Target, a bacterial plasmid stabilization system protein: MELKWTRKALADLARLHEFPAPVSRQAAARAVQALAKAPTILLSNPRIGEQLFQFAPREVRRILVAQYEVRYEIRDSVIYVLRLWHTREDRA

Starting design, a 94-residue minibinder: LTQSQIEALLADARFRRLALRELDRGIDASPGGEYISVRRQLRIMKREGRRAASRVGLNAADLIFTEISAQELTQLVYIEAAKDAAASSSDDND

Backbone model:
């Protein structure tokens, strides 16, 4: 199984770093480190995340990493990192 | 890679600029122009990190790249690129 990052997920990183600025730069740095490790965890257990059935028939799931949500899709033995949000964003 | 090695590489504006260029080229070359594999990130970060080593006071032989560290560097390169773009093009923003 292989892992790929989407352009949108990479672009989300800039927004996520700016979003934590009111809290702590150290907390933001630790969150980035956790986000770098989370996709490796997904390769070991791809279905650990909660499935988002509104995307069916696409198998889209989410996992919470620190203060962030990672949305990913499993397709053709590839995990695609689709989007990243801060859990306090308006992304209910 | 250690955190101090990552920080040293990221402090180098040339490393950030060249790595970003290669990452964007990798995405553009992918099917549909929308993805980059972690394996491609690893290849890019090895090359650009080793090229930058002497500029940042590192021994290239001490740089051990894994898929985790390559992803961490990739994330940080994109974060720093957004800061760089804001600083250099703030006069052009509406």
């Amino acid at each position: 199984m292989e892992l790929k990052w989407t352009r949108k997920a990479l672009a989300d990183l800039a927004r996520l770093h700016e979003f934590p600025a009111p809290v702590s730069r150290q907390a933001a740095a630790r969150a980035v480190q956790a986000l770098a490790k989370a996709p490796t965890i997904l390769l070991s257990n791809p279905r650990i995340g909660e499935q988002l059935f509104q995307f069916a028939p696409r198998e889209v799931r989410r996992i919470l990493v620190a203060q962030y949500e990672v949305r990913y899709e499993i397709r053709d033995s590839v995990i695609y990192v689709l989007r990243l949000w801060h859990t306090r964003e308006d992304r209910a | 890679l250690t955190q101090s090695q990552i920080e040293a590489l990221l402090a180098d504006a040339r490393f950030r600029r060249l790595a970003l260029r290669e990452l964007d080229r990798g995405i553009d070359a992918s099917p549909g122009g929308e993805y980059i594999s972690v394996r491609r990130q690893l290849r890019i970060m090895k090359r650009e990190g080793r090229r930058a080593a002497s500029r940042v006071g590192l021994n290239a032989a001490d740089l051990i790249f894994t898929e985790i560290s390559a992803q961490e560097l990739t994330q940080l390169v994109y974060i720093e690129a957004a800061k760089d773009a804001a600083a250099s093009s703030s006069d052009d923003n509406d």

The site combines a target strand (E2 to T6, with Y80 nearby) and a helical surface that includes R7, L10, L13, H17, V32, Q33 and A36. Binder residues 33 to 38 run along the strand, and binder helix 4 lies across the helices. All structures and binding outcomes here are computed predictions, with nothing measured in the lab. Each variant is compared with the working design, initially the starting sequence, and a change is kept only where stated.

The first variant changes I to L at position 79 in binder helix 4, where isoleucine rests against target L13 and H17. With this change, binding would probably be severely compromised. No reliable bound structure emerges. Leucine is as large and hydrophobic as isoleucine, so the position may be sensitive to side-chain shape.

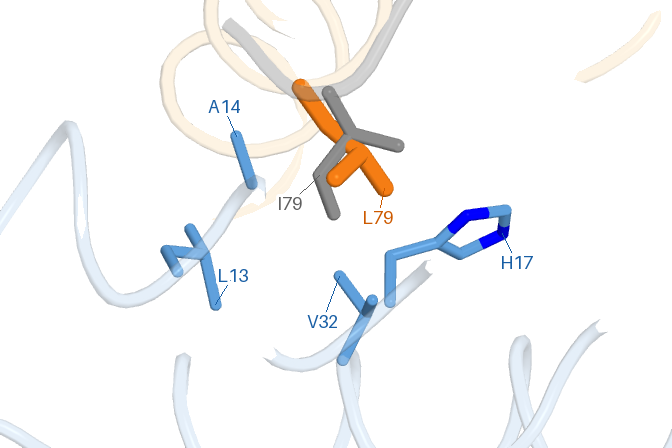
I to L at binder position 79, with the old side chain in gray, the new one in orange, and target L13, A14, H17 and V32 in blue. Here and below, any dashes link polar atoms that lie close in one sampled model; only those that persist from model to model count as bonds in the text.

The next change is L to F at position 76, a helix 4 residue in contact with target V32. For the binder carrying it, predicted association is strongly disfavored relative to the working design. Its placement on the target is uncertain. A rigid aromatic ring may be too bulky for the space beside V32.

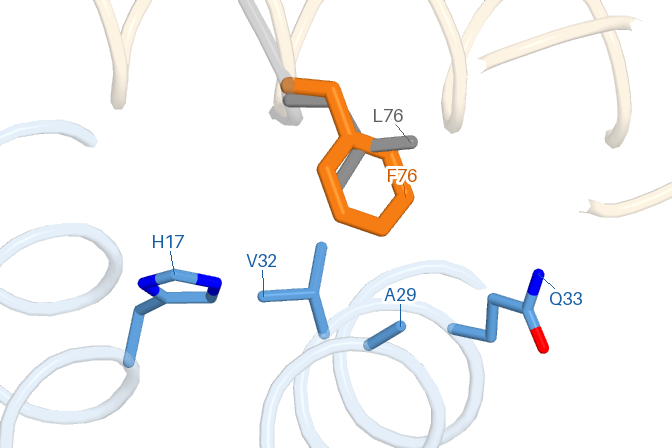
L to F at binder position 76, with target H17, A29, V32 and Q33.

E to N at position 72 alters a helix 4 residue that only grazes target Q33 and A36. The modelled interaction suffers greatly, and no dependable arrangement is found. Such light contacts do not explain the loss, though asparagine's lower helix propensity could contribute.

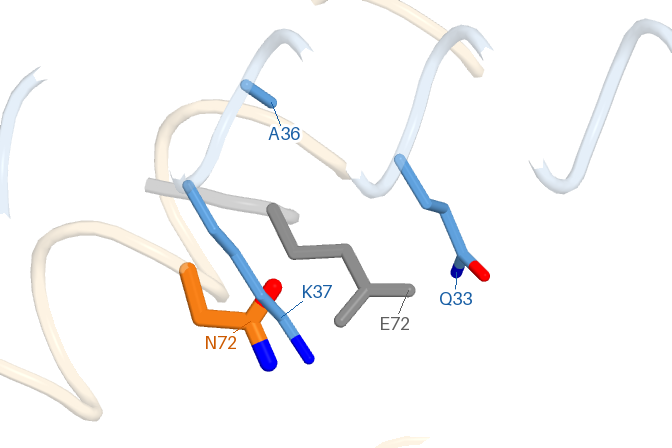
E to N at binder position 72, with target Q33, A36 and K37.

G to Y at position 33 adds a side chain to a binder loop residue whose backbone hydrogen-bonds to target R7. Built from the working design, this variant is predicted to be a much weaker binder. The complex cannot be modelled with confidence. The loop may need a backbone conformation that glycine adopts easily, or may lack room for a ring.

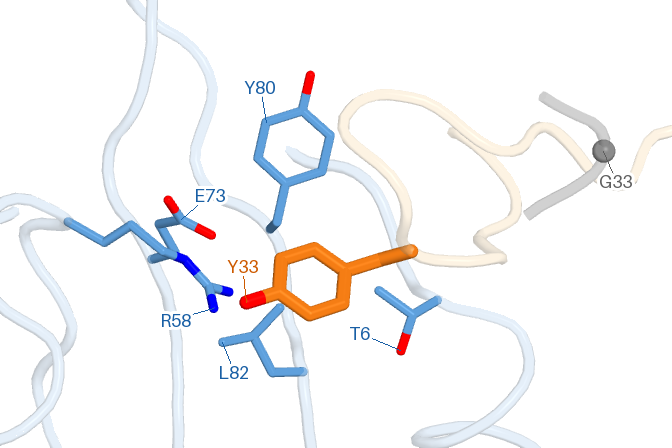
G to Y at binder position 33, overlaid on the earlier design's pose, with target T6, R58, E73, Y80 and L82.

In binder helix 1, Q to L at position 3 replaces a hydrogen-bond partner of target Q33. The resulting complex is likely far looser than with the working design, and its geometry is unresolved. Leucine cannot hydrogen-bond through its side chain, which may account for part of the loss.

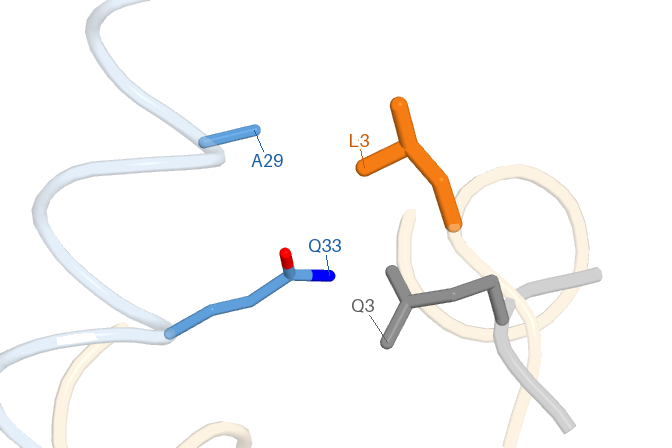
Q to L at binder position 3, with target A29 and Q33.

I to M at position 79 puts an unbranched side chain in place of the isoleucine touching target L13 and H17. If this change were made, binding would probably be greatly impaired. No trustworthy bound structure results. As with leucine, hydrophobicity alone appears insufficient, which points to isoleucine's branching close to the backbone.

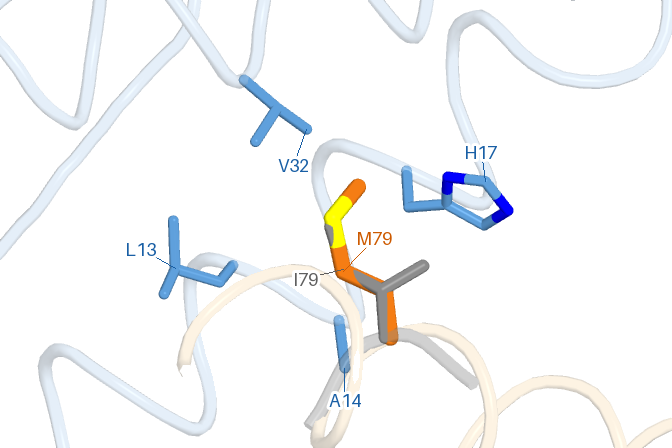
I to M at binder position 79, with target L13, A14, H17 and V32.

Q to L at position 41, in binder helix 3, replaces a glutamine that just brushes target W5. For this variant, computed association is heavily disfavored, and the binder has no well-defined position. The marginal original contact offers little explanation, although a short, branched side chain may fit this spot poorly.

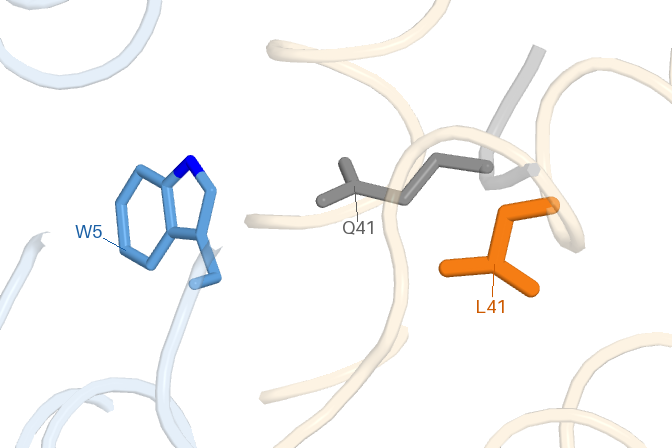
Q to L at binder position 41, overlaid on the earlier design's pose, with target W5.

S to R at position 37 changes a binder strand residue that lies against target K4. The predicted interaction suffers badly, leaving no credible model of the complex. A large positive side chain beside a lysine could cause both crowding and repulsion.

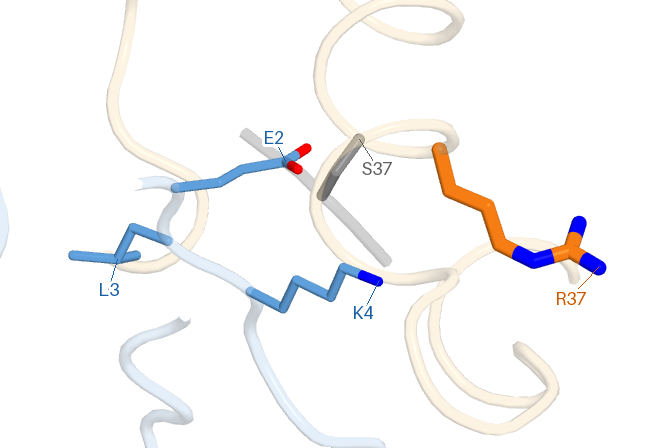
S to R at binder position 37, overlaid on the earlier design's pose, with target E2, L3 and K4.

E to D at position 34 shortens a binder loop residue that forms a backbone-to-backbone hydrogen bond with target R7. This variant is predicted to bind about as well as the working design and is not kept. D34 retains the bond, while binder Q75 loses contact with target W5. A main-chain interaction plausibly depends little on side-chain length.

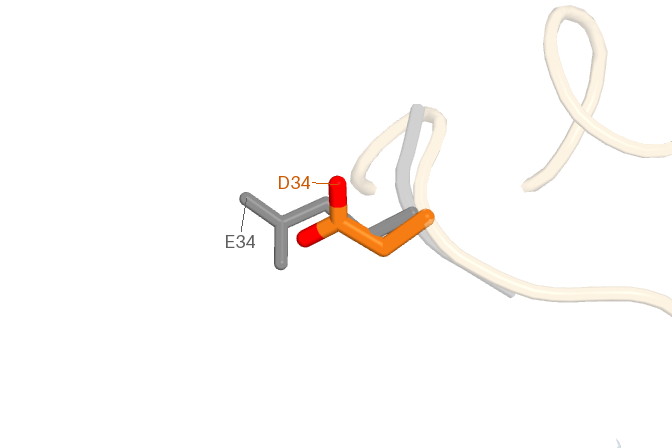
E to D at binder position 34, with no target residue near enough to be drawn.

I to P at position 79 again replaces the binder's contact with target L13 and H17. The complex is likely much looser, and no binding mode is reliably predicted. Like leucine and methionine, proline lacks isoleucine's shape, and it may also distort helix 4 because it has no backbone amide hydrogen.

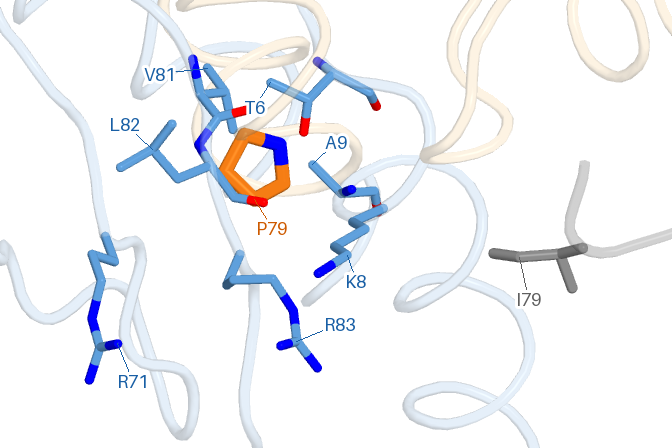
I to P at binder position 79, overlaid on the earlier design's pose, with target T6, K8, A9, R71, V81, L82 and R83.

Q to I at position 75 changes a helix 4 residue surrounded by target W5, L13, V32, L35 and A36. With this change, binding would probably be improved, and the variant becomes the working design. I75 touches the same residues, so the gain likely comes from placing a hydrocarbon side chain in a nonpolar pocket that offers a polar amide little. Other contacts shift: binder I27 gains target L10 and binder Y78 gains L13, while binder I79 loses L13 and H17.

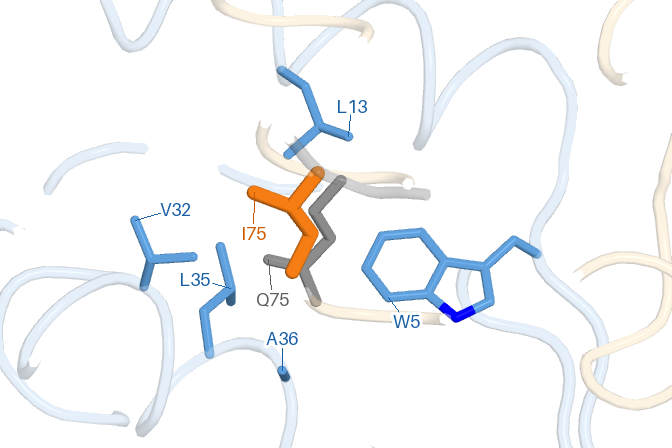
Q to I at binder position 75, with target W5, L13, V32, L35 and A36.

D to R at position 28, in binder helix 2, reverses the charge of a residue salt-bridged to target R7. Predicted association is on par with the working design, which keeps D28. R28 brings a positive charge close to R7, but binder E34 now forms a salt bridge with that target arginine, which may compensate.

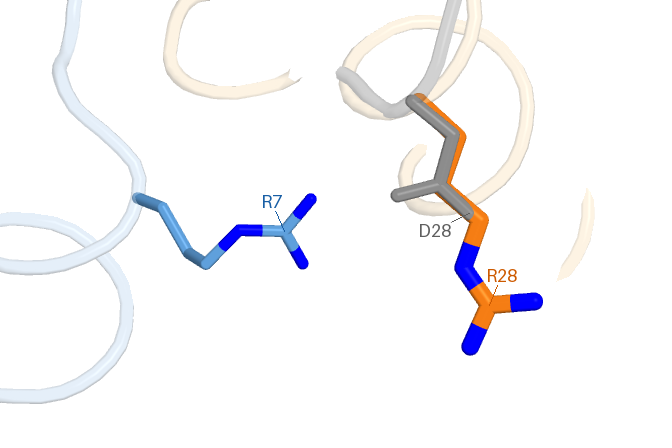
D to R at binder position 28, with target R7.

Y to K at position 35 replaces a binder strand residue whose ring lies against target K4 and Y80. The modelled interaction suffers severely. K35 still reaches K4 and Y80, but it sits near the positive charge of target R75, and binder G33 loses its backbone hydrogen bond to target R7. Repulsion and the loss of a broad aromatic surface may together unsettle this segment.

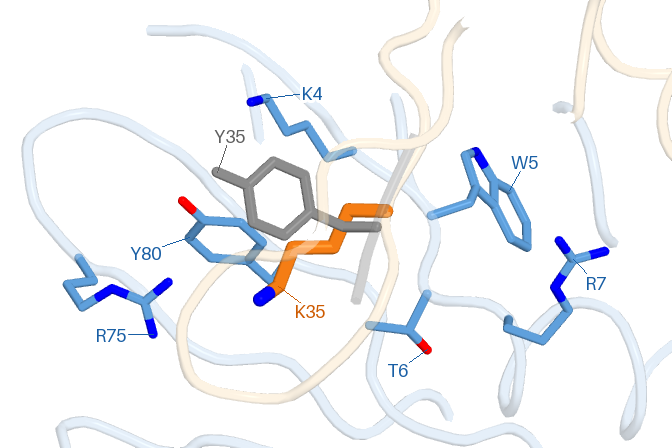
Y to K at binder position 35, with target K4, W5, T6, R7, R75 and Y80.

Q to F at position 3 replaces the binder glutamine hydrogen-bonded to target Q33. Built from the working design, this variant is predicted to be the weaker binder. F3 rests against Q33 without the hydrogen bond, and binder I75 loses contact with target W5. Together with the leucine result, this suggests that the position suits a polar side chain better than a hydrophobic one.

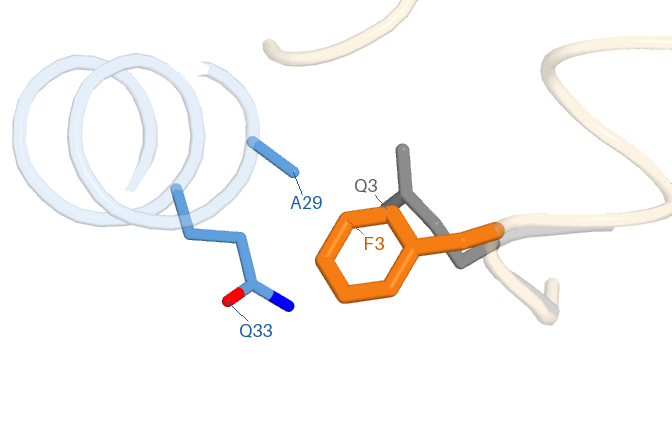
Q to F at binder position 3, with target A29 and Q33.

I to Q at position 27 alters a helix 2 residue in contact with target R7 and L10. The complex is likely far looser than with the working design, and the binder's placement becomes unreliable. A polar amide is probably a poor partner for L10 and the hydrocarbon portion of R7.

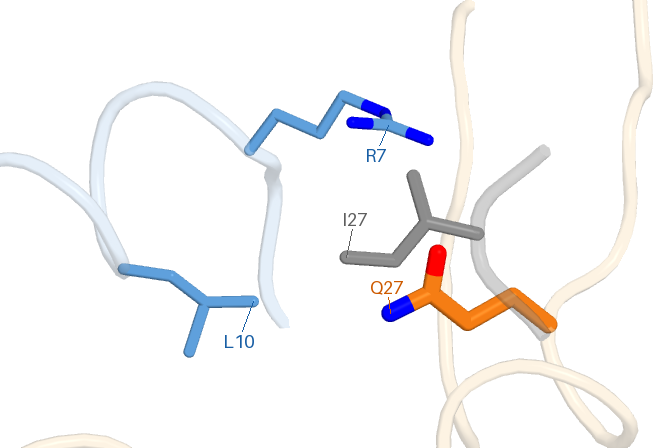
I to Q at binder position 27, with target R7 and L10.

L to M at position 76 revisits the binder residue facing target V32. If this change were made, binding would probably be about the same, and L76 is retained. M76 keeps the V32 contact, and binder I68 gains one with target A36. Flexible methionine can presumably adapt to a space that phenylalanine cannot.

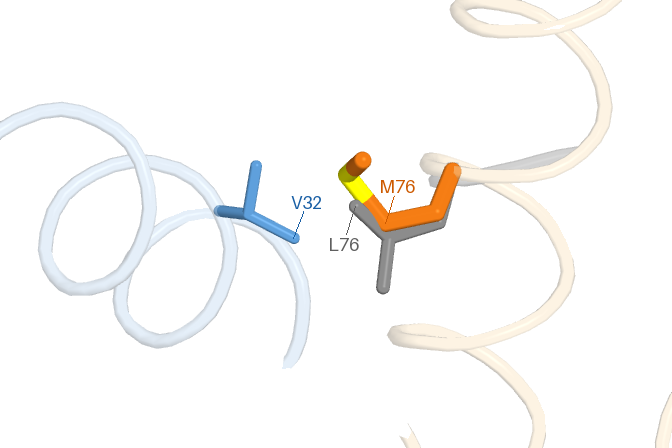
L to M at binder position 76, with target V32.

Q to M at position 41 replaces the helix 3 glutamine at the fringe of target W5. For the binder carrying it, predicted association is favored over the working design, and the change is kept. M41 now lies properly against W5. Methionine's unbranched reach may let it meet the indole ring where leucine could not, although leucine was tested before I75 was present.

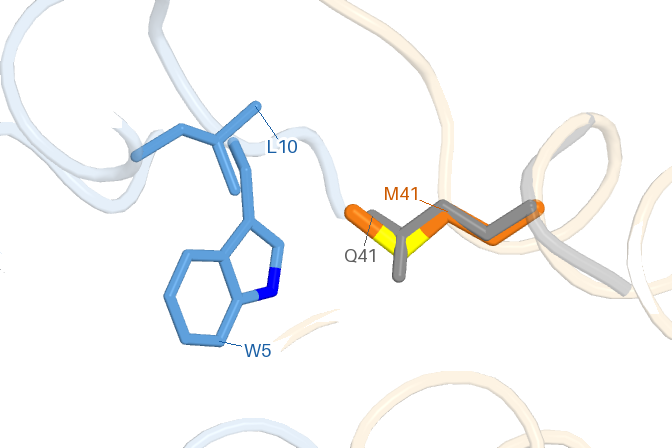
Q to M at binder position 41, with target W5 and L10.

The best design overall carries Q to I at position 75 and Q to M at position 41. It is predicted to bind far better than the starting design, with a confidently modelled interface.

Final design: LTQSQIEALLADARFRRLALRELDRGIDASPGGEYISVRRMLRIMKREGRRAASRVGLNAADLIFTEISAQELTILVYIEAAKDAAASSSDDND

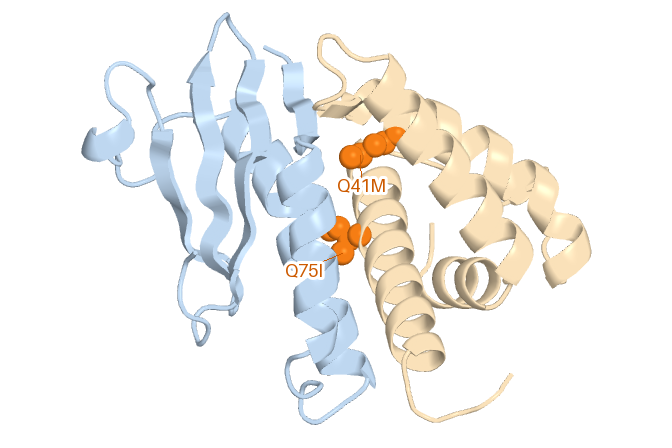
The whole final complex, with the target in pale blue, the binder in pale orange and the side chains that differ from the start as orange spheres.

Against this target, the predictions favor well-fitted nonpolar side chains around W5 and the adjoining helices. Binder I75 occupies the pocket formed by target W5, L13, V32, L35 and A36, and binder M41 adds packing on W5. Binder I27 and Y78 cover target L10. Shape appears to matter alongside hydrophobicity: position 41 favors methionine but not leucine, and position 76 accepts either but not phenylalanine. Position 79, which meets target L16 in the final model, favors isoleucine over every replacement tried.

The models also rest on backbone hydrogen bonds from binder G33 and E34 to target R7, I36 to W5, and V38 to L3. Here they favor glycine at position 33 and tyrosine at 35, and disfavor positive side chains at 35 and 37, near target K4. Binder positions 28 and 34 tolerate the changes tried. Near target Q33, the predictions favor keeping binder E72 and avoiding hydrophobic replacements for binder Q3, although Q3's hydrogen bond is absent from the final model.